Which surface of YbeY does the binder cover? It is a mostly greasy patch of a bacterial endoribonuclease (an enzyme that cuts RNA), edged by charged residues and by exposed backbone. The structures and binding effects described here all come from computation, and none has been measured.

The target is Endoribonuclease YbeY from a Gammaproteobacteria bacterium: MNVIVDLIDDSDTQPSINFAEIQSWVINTLKIINLDCSVSICIKLVDPKEAADLNMRYRNKNSPTNVLSFKSLLPDSSDSFLPTHHLGDIVICPEIVRSEAAEQRKSEVAHYAHLVVHGTLHLNGFQHETENQAQNMEKEEIKVLEKLGFPNPYLIG

The binder is a 77-residue helical miniprotein, which starts as: MKESEEEERKLLEIIFEILRENFGLSEEDAREIVELIKEDASDEELEKAWKKSGAMQIGALYALRRAFRKFVEEMNQ

In silico complex, binder last:
């Protein structure tokens, strides 16, 4: 398994997280779901204005309120000239992460980790439109986050 | 013109068609992006052109450029 993670920081905010941590979270998520091919994912950090614009255009997404995932529009990698399968892009707003982590009294790092794991699973076909799908996706998120040393994000209080 | 240049041109045509069909870029914007990929333009130039086109999924653009770069590297061996 070969994983390429692109990070594009289009935010004016200095994020509290470094790229190596984001890359590790993506790689561990993919390992736990036993992905066996070469893939790429892009993480894009955006300002609140861009996040709001994207939310307005795409607000029926089934992701958390502060993360958007965009499944790749590239043709299948089986077309041979694409050496890796691009899964898609995950868009995160650092300023929203900071405010939400403060409101929930959790660390920003833990909040970033949850959003990255969630987005990565979503790009790999996990959904939460039905109760069974949601339970399955949440179980995988908890498993990955616990391996990474983060608390269960779905606990009350 | 060498056979590798003909194959490079065919790959760039495939990239152009993907930009037009899958991402809905105008002909002008798709041609600009293809030319920037061919010239191995900077990340800043490529990103500026992508944003101007109104396209989403900048990661897909980088995946296309990686595919072209790998093709060119293999043809130069």
């Amino acid at each position: 398994m070969n994983v390429i993670v692109d990070l594009i920081d289009d935010s004016d905010t200095q994020p509290s997280i470094n790229f190596a941590e984001i890359q590790s979270w993506v790689i561990n998520t993919l390992k736990i779901i036993n992905l066996d091919c070469s893939v790429s994912i892009c993480i894009k950090l955006v300002d609140p204005k861009e996040a709001a614009d994207l939310n307005m255009r795409y607000r029926n997404k089934n992701s958390p309120t502060n993360v958007l995932s965009f499944k790749s529009l590239l043709p299948d990698s089986s077309d041979s000239f694409l050496p890796t399968h691009h899964l898609g892009d995950i868009v995160i707003c650092p300023e929203i992460v900071r405010s939400e982590a403060a409101e929930q009294r959790k660390s920003e790092v833990a909040h970033y980790a949850h959003l990255v794991v969630h987005g990565t699973l979503h790009l790999n076909g996990f959904q939460h439109e039905t109760e069974n799908q949601a339970q399955n996706m949440e179980k995988e998120e908890i498993k990955v986050l616990e391996k990474l040393g983060f608390p269960n994000p779905y606990l009350i209080g | 013109m060498k056979e590798s240049e003909e194959e490079e041109r065919k790959l760039l045509e495939i990239i152009f068609e993907i930009l037009r069909e899958n991402f809905g870029l105008s002909e002008e914007d798709a041609r600009e992006i293809v030319e920037l990929i061919k010239e191995d333009a900077s990340d800043e130039e490529l990103e500026k052109a992508w944003k101007k086109s109104g396209a989403m999924q900048i990661g897909a653009l980088y995946a296309l450029r990686r595919a072209f770069r790998k093709f060119v590297e293999e043809m130069n061996q």

How does the starting design sit there? In the model, helix 1 of the binder lays Leu11, Ile14, Ile15 and Ile18 against the target's Phe81, while Asn22 and Phe23 reach its loop at Leu73 and Leu74. The binder's Met56 and Gln57 lie in a loop just before helix 4. That helix runs past the target's Ile8, His86 and Asp89, and its Arg66 pairs with the target's Asp6. This design is the first reference. A variant replaces it only when the model ranks that variant higher.

What if Glu47→Tyr, Gly59→Asp and Arg66→Tyr are made together? The variant is a far poorer predicted binder, so the reference stays. Glu47, on helix 3, has no steady target contact to lose. Gly59 gives up a backbone hydrogen bond to the target's Asp89, and Arg66 gives up a salt bridge with Asp6, a hydrogen bond to Ser40 and packing on Ile4. The model finds no dependable docking to replace them. Tyrosine's lack of positive charge beside Asp6 probably contributes.

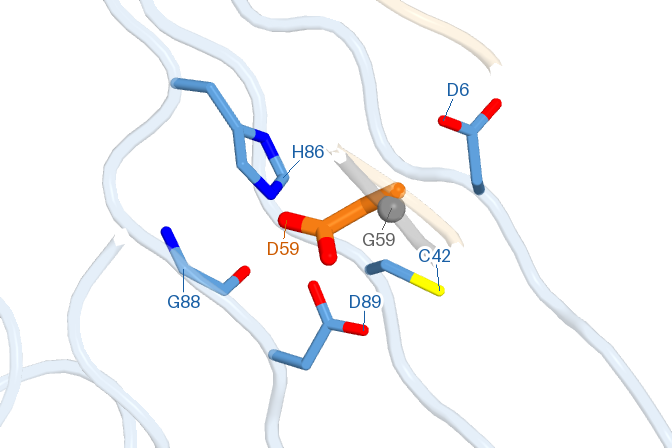
Close-up of the binder's Gly59→Asp laid onto the earlier design's pose, old side chain gray, new one orange, and target residues including Asp6, His86 and Asp89 blue. Throughout, dashed lines are the polar contacts of just the one model drawn; the description keeps to bonds found in a majority of the models.

How does helix 4 take Ala60→Leu, Tyr62→Glu and Arg66→Ser? Predicted affinity is much lower, and the reference is kept. Ala60 packs on the target's Leu74, and its backbone bonds to His86; Tyr62 rests on Ile8; Arg66 holds Asp6. With all three changed, the modelled complex is too uncertain to read new contacts from. A charged glutamate likely suits greasy Ile8 poorly, though the three effects cannot be separated.

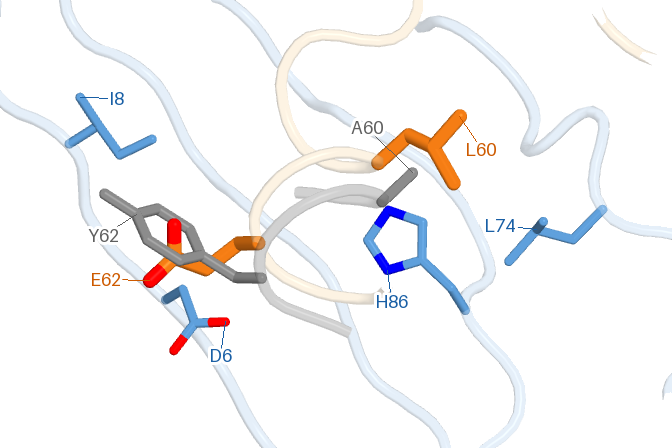
Close-up of the binder's Ala60→Leu and Tyr62→Glu, with the target's Asp6, Ile8, Leu74 and His86.

Can the binder take Gln57→Tyr with Ala63→Arg? By the model it is far less likely to bind, and nothing is carried forward. In the reference, the side chain of Gln57 hydrogen-bonds to the target's backbone at Lys71 and Leu73 and packs along Phe70, Ser72 and Leu73. Ala63 sits against His86. No reliable pose survives the pair. Tyrosine lacks glutamine's amide group, which may matter here, but the large, charged Arg63 could be equally to blame.

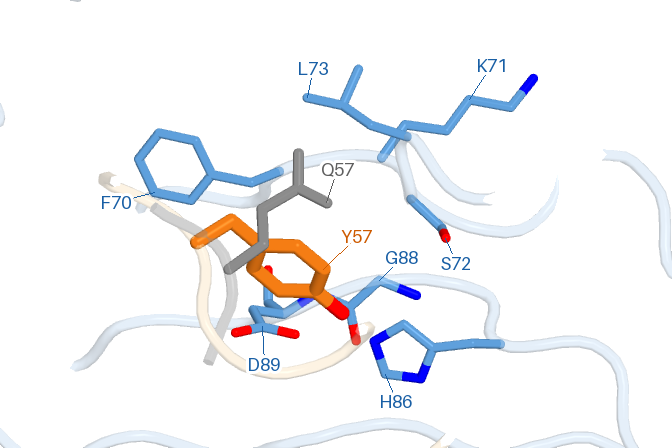
Close-up of the binder's Gln57→Tyr laid onto the earlier design's pose, with target residues including Phe70, Lys71, Ser72 and Leu73.

And Asn22→Lys with Met56→Trp? The variant scores about level with the reference, which therefore stays. At the end of helix 1, Asn22 bonds to the backbone of the target's Leu73; Lys22 only grazes that residue. Trp56 gains much more than Met56 had, keeping Leu54 and adding Tyr58, Phe70 and Val91, with a hydrogen bond to Tyr58. Yet neighboring Gln57 loses its packing on Phe70 and Ser72 and its bond at Lys71. The large aromatic ring may gain contacts at its neighbor's expense.

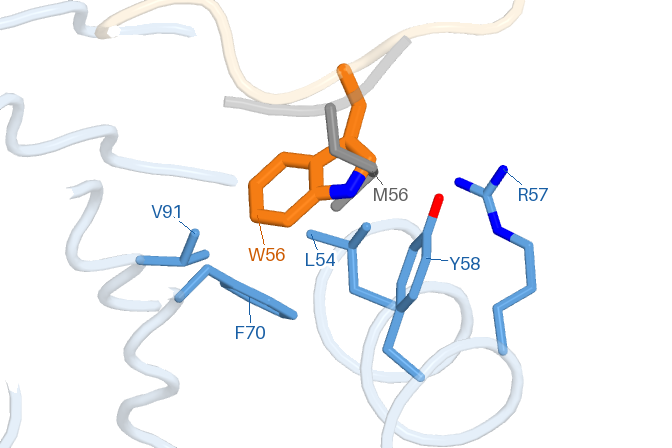
Close-up of the binder's Met56→Trp, with the target's Leu54, Arg57, Tyr58, Phe70 and Val91.

Do the modest swaps Ile58→Leu, Ala60→Ser and Leu64→Ile change much? They are predicted to impair binding, clearly though not drastically, and the reference holds. Each new residue keeps its old contacts: Leu58 with Ile8 and Asp89, Ser60 with Leu74 and His86, Ile64 with Leu74. The losses are elsewhere, in Gln57's contacts with Lys71 and Ser72 and Lys70's with Pro83. The mutated positions' own contacts do not explain the drop.

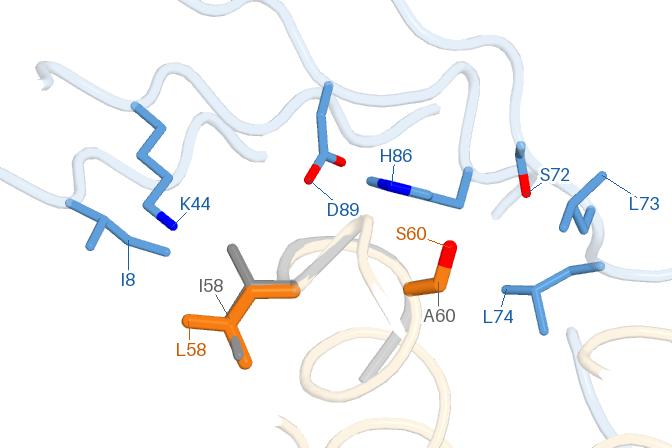
Close-up of the binder's Ala60→Ser and Ile58→Leu, with target residues including Ile8, Leu74, His86 and Asp89.

What about Ile15→Tyr, Tyr62→Val and Leu64→Gln? This variant scores far below the reference and is dropped. Ile15 packs firmly on the target's Phe81, whereas Tyr15 makes only faint contact with Phe81 and Leu82. Val62 touches Asp6 instead of Ile8, and Gln64 still lies on Leu74. Binder Glu47 and Lys51 gain salt bridges to the target's Lys44 and Glu50, but these do not rescue the prediction. Polar glutamine is probably a weaker match for Leu74 than leucine is.

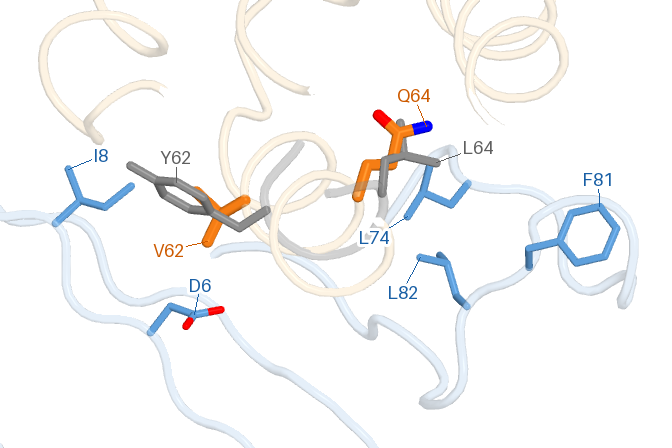
Close-up of the binder's Leu64→Gln and Tyr62→Val, with the target's Asp6, Ile8, Leu74, Phe81 and Leu82.

Suppose Gly59→Phe is joined by Leu64→Asp. Does the complex hold? Binding is predicted to be severely impaired, and the reference remains. Gly59 offers its backbone to the target's Asp89, and Leu64 packs on Leu74. Neither contact can be traced afterwards, because the model gives no trustworthy arrangement. Asp64 would set a negative charge against greasy Leu74, a likely penalty, while Phe59 adds bulk where there was no side chain.

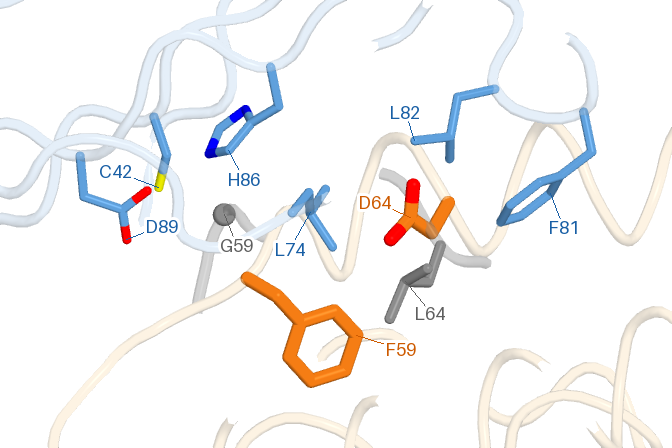
Close-up of the binder's Leu64→Asp and Gly59→Phe laid onto the earlier design's pose, with target residues including Leu74, Phe81, His86 and Asp89.

Does Ala60→Ser do better beside Leu64→Asn and Ala67→Asn? No: predicted affinity falls a long way, and the reference is unchanged. Ser60 still packs on Leu74 but loses its backbone bond to His86. Asn64 stays on Leu74. Asn67 leaves Phe81 for Leu82 and Pro83, and its side chain bonds to the backbone of Thr84. Asparagine's polarity probably fits poorly against Leu74, and the new bond does not make up for the losses.

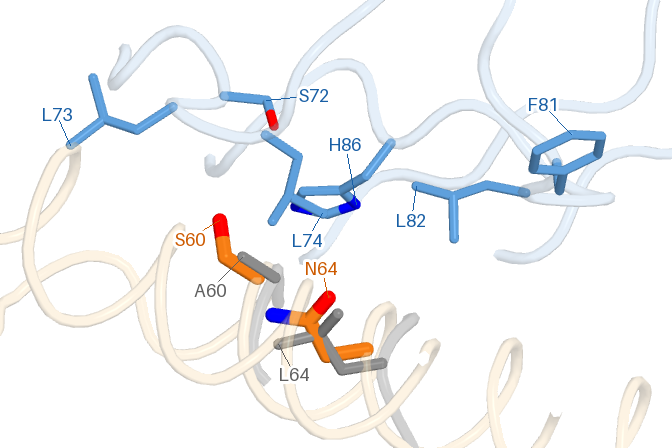
Close-up of the binder's Ala60→Ser and Leu64→Asn, with target residues including Leu73, Leu74, Phe81 and His86.

What do Leu11→Ile, Asn22→Arg and Ala67→Ser do as a group? Very little: the variant is an equally good predicted binder, so it is not adopted. Ile11 and Ser67 both stay on the target's Phe81. Arg22 keeps the hydrogen bond to Leu73's backbone and adds packing on Pro75. These contacts are nearly those of the reference, which fits the level result.

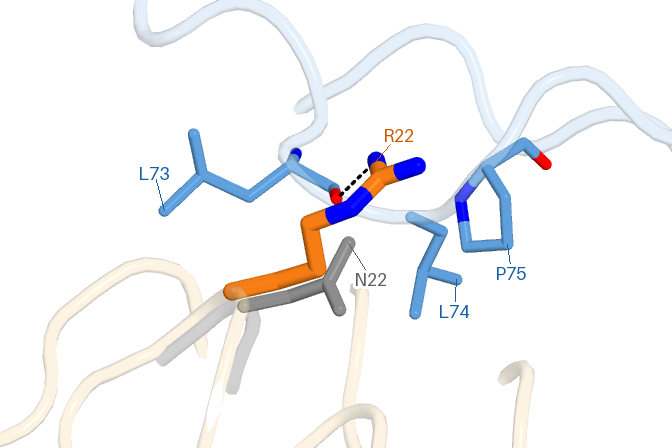
Close-up of the binder's Asn22→Arg, with the target's Leu73, Leu74 and Pro75.

And if Ile15→Val, Gln57→Lys and Arg66→Leu are combined? The model rates the variant much less likely to bind, and the reference stands. The mutations touch three separate anchors: Ile15 on Phe81, Gln57 along the strand edge from Phe70 to Leu73, and Arg66 at Asp6. No stable docking emerges. Leucine cannot replace arginine's charge beside Asp6, a plausible part of the loss.

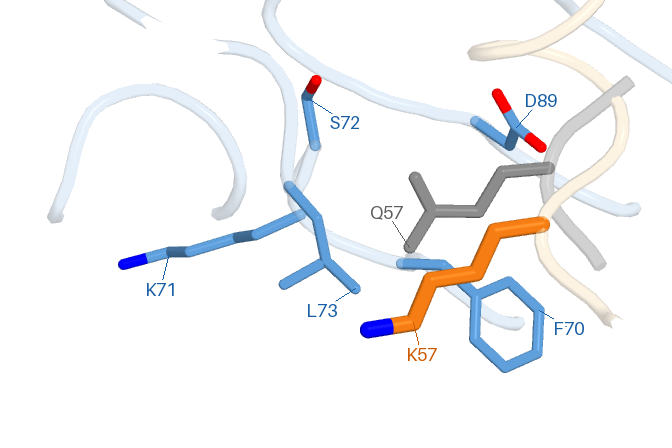
Close-up of the binder's Gln57→Lys, with the target's Phe70, Lys71, Ser72, Leu73 and Asp89.

How does the interface respond to Gln57→Ser with Ala60→Trp? It is a far poorer predicted binder, and the reference is retained. Gln57's side-chain bonds to the backbone of Lys71 and Leu73 are at stake, as are Ala60's contacts with Leu74 and His86. The model cannot place the result with confidence. Serine is shorter than glutamine and may not span the same contacts, while tryptophan is far larger than the alanine it replaces.

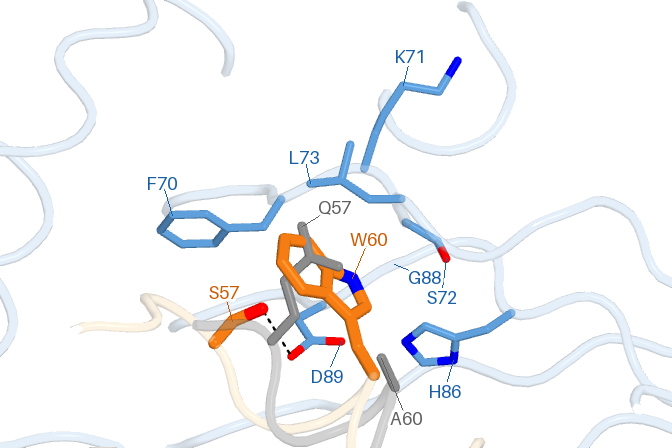
Close-up of the binder's Ala60→Trp and Gln57→Ser, with target residues including Phe70, Lys71, Leu73 and His86.

Is Gly59→Ala tolerated alongside Met56→Leu and Leu64→Arg? The combination scores far below the reference and goes no further. Met56 packs on the target's Leu54, Gly59 bonds through its backbone to Asp89, and Leu64 covers Leu74. No clear binding pose is left to compare. Arg64 brings charge to a greasy contact, which may weigh most, but the trial cannot isolate it.

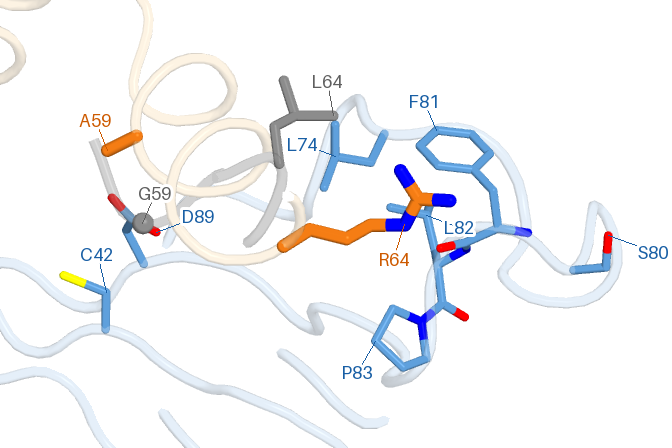
Close-up of the binder's Leu64→Arg and Gly59→Ala laid onto the earlier design's pose, with target residues including Leu74, Phe81, Leu82 and Asp89.

What follows from Asn22→Ser, Ala60→Val and Arg66→Met? A large drop in predicted affinity, so the reference is kept. Ser22 only brushes Leu73 and Pro75. Val60 stays on Leu74 without the backbone bond to His86. Met66 leaves Ile4, Asp6 and Ser40 entirely and merely skims Pro83. Methionine has no charge to offer Asp6, which probably explains part of the fall.

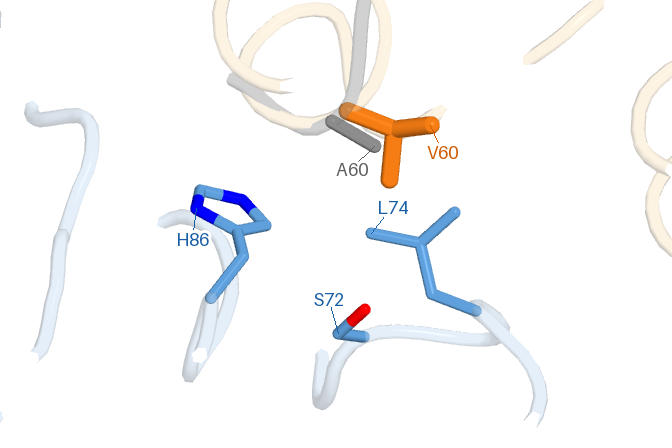
Close-up of the binder's Ala60→Val, with the target's Ser72, Leu74 and His86.

Does Ile58→Leu fare differently with Asn22→Glu and Ala67→Thr? Binding is again predicted to be impaired, plainly but not severely, and the reference stays put. Leu58 keeps both its packing on Ile8 and its backbone bond to Asp89. Glu22 loses the bond at Leu73, Thr67 moves from Phe81 to Leu82, and Lys70 drops Pro83. The weaker contacts at the edges may add up, but no single mutation can be blamed.

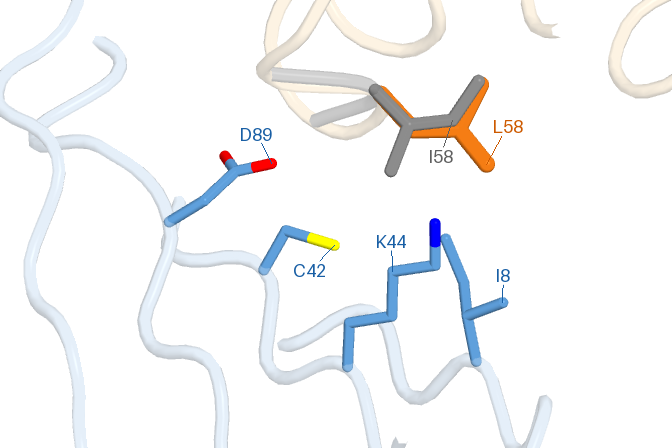
Close-up of the binder's Ile58→Leu, with the target's Ile8, Cys42, Lys44 and Asp89.

What if Glu47→Arg is paired with Ile58→Val? The pair is predicted to improve binding, and this variant becomes the new reference. Glu47 had no steady contact, but Arg47 now packs on the target's Ile8. Val58 keeps the contacts of Ile58, on Ile8 and at Asp89, while Asn22 loses its packing on Leu73. Arginine's long side chain probably helps it reach Ile8. Val58's own share remains unknown.

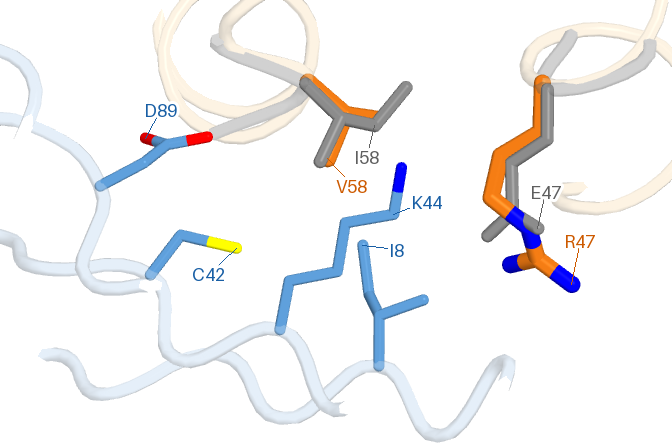
Close-up of the binder's Ile58→Val and Glu47→Arg, with the target's Ile8, Cys42, Lys44 and Asp89.

Building on that, what do Ile14→Leu, Gln57→Arg and Gly59→Lys bring? The variant is a much poorer predicted binder, so the Arg47, Val58 design remains the reference. Ile14 packs on Phe81, Gln57 bonds to the target's strand edge, and Gly59 meets Asp89 through its backbone. All of this becomes unreadable in the model. A long lysine where glycine had no side chain may crowd the interface, even with a charge opposite to Asp89's.

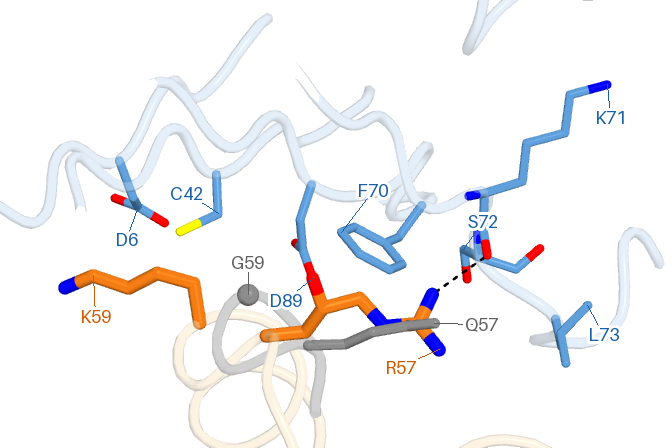
Close-up of the binder's Gln57→Arg and Gly59→Lys, with target residues including Asp6, Phe70, Lys71 and Asp89.

And Met56→His, Tyr62→Leu and Ala67→Gly? Predicted affinity is higher, and all three mutations are carried forward. His56 packs on the target's Tyr58 and Phe70 and hydrogen-bonds to Tyr58. Leu62 keeps Asp6 but gives up Ile8, and Gly67 leaves only light contact with Phe81, Leu82 and Pro83. Histidine is both aromatic and polar, which suits Tyr58 and probably helps. The lighter contacts at 62 and 67 do not explain the gain.

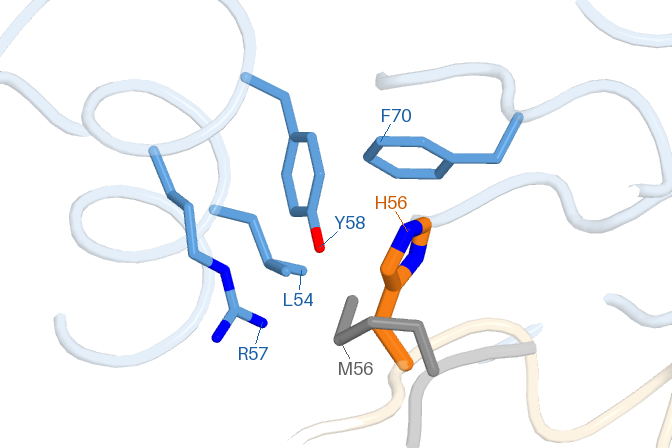
Close-up of the binder's Met56→His, with the target's Leu54, Arg57, Tyr58 and Phe70.

Can this newer reference accept Ile15→Val, Ala60→Trp and Leu62→Met? It scores far above such a variant, which is rejected. Val15 barely meets Phe81, and Met62 has only slight contact with Asp6 and Ile8. Trp60 keeps Leu74 and His86, but Ile18 loses Phe81, Leu64 loses Leu74, and Gln57 loses its bond at Leu73. Valine's smaller side chain may weaken the hold on Phe81. A new salt bridge from Lys51 to Asp10 does not compensate.

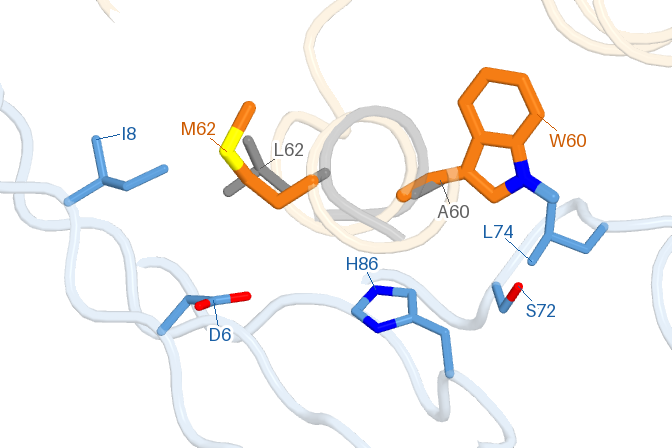
Close-up of the binder's Ala60→Trp and Leu62→Met, with the target's Asp6, Ile8, Ser72, Leu74 and His86.

Which design is best overall, then? It is the one carrying Glu47→Arg, Met56→His, Ile58→Val, Tyr62→Leu and Ala67→Gly, a far better predicted binder than the start. In its final model, Arg47 also forms a salt bridge with the target's Asp10.

The final binder reads: MKESEEEERKLLEIIFEILRENFGLSEEDAREIVELIKEDASDEELRKAWKKSGAHQVGALLALRRGFRKFVEEMNQ

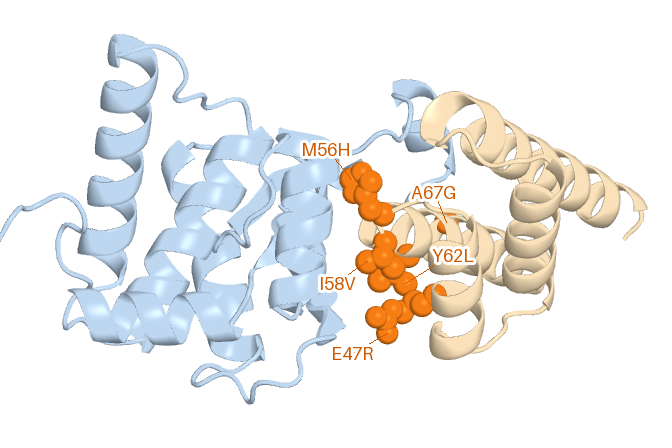
The whole final complex, target pale blue and binder pale orange, with the side chains that differ from the start as orange spheres.

What does this target want from a binder? The predictions favor greasy side chains on helix 1 facing Phe81. Ile15 is best left alone, since tyrosine and valine appear there only in much poorer variants, while Leu11→Ile sits in a neutral one. At 22, arginine or lysine appears in level variants, serine and glutamate in poorer ones.

On helix 4, they favor a positive charge at 66 facing Asp6, a greasy residue at 64 against Leu74, and glycine at 59 beside Asp89. Gln57 should stay to bond with the strand edge, and Ala60 should stay small, though even serine there comes only with losses. At 58, valine belongs to a gain and leucine to two declines, for reasons the contacts do not show.

Around these anchors, arginine at 47 and histidine at 56 look useful, reaching Ile8 and Asp10, and Tyr58 and Phe70. Leucine at 62 and glycine at 67 come with a gain, but their own effects are unproven. What to avoid is polarity against Leu74, loss of charge at Asp6, and any side chain at 59. Because every variant combines mutations, these remain leanings of the model rather than settled rules.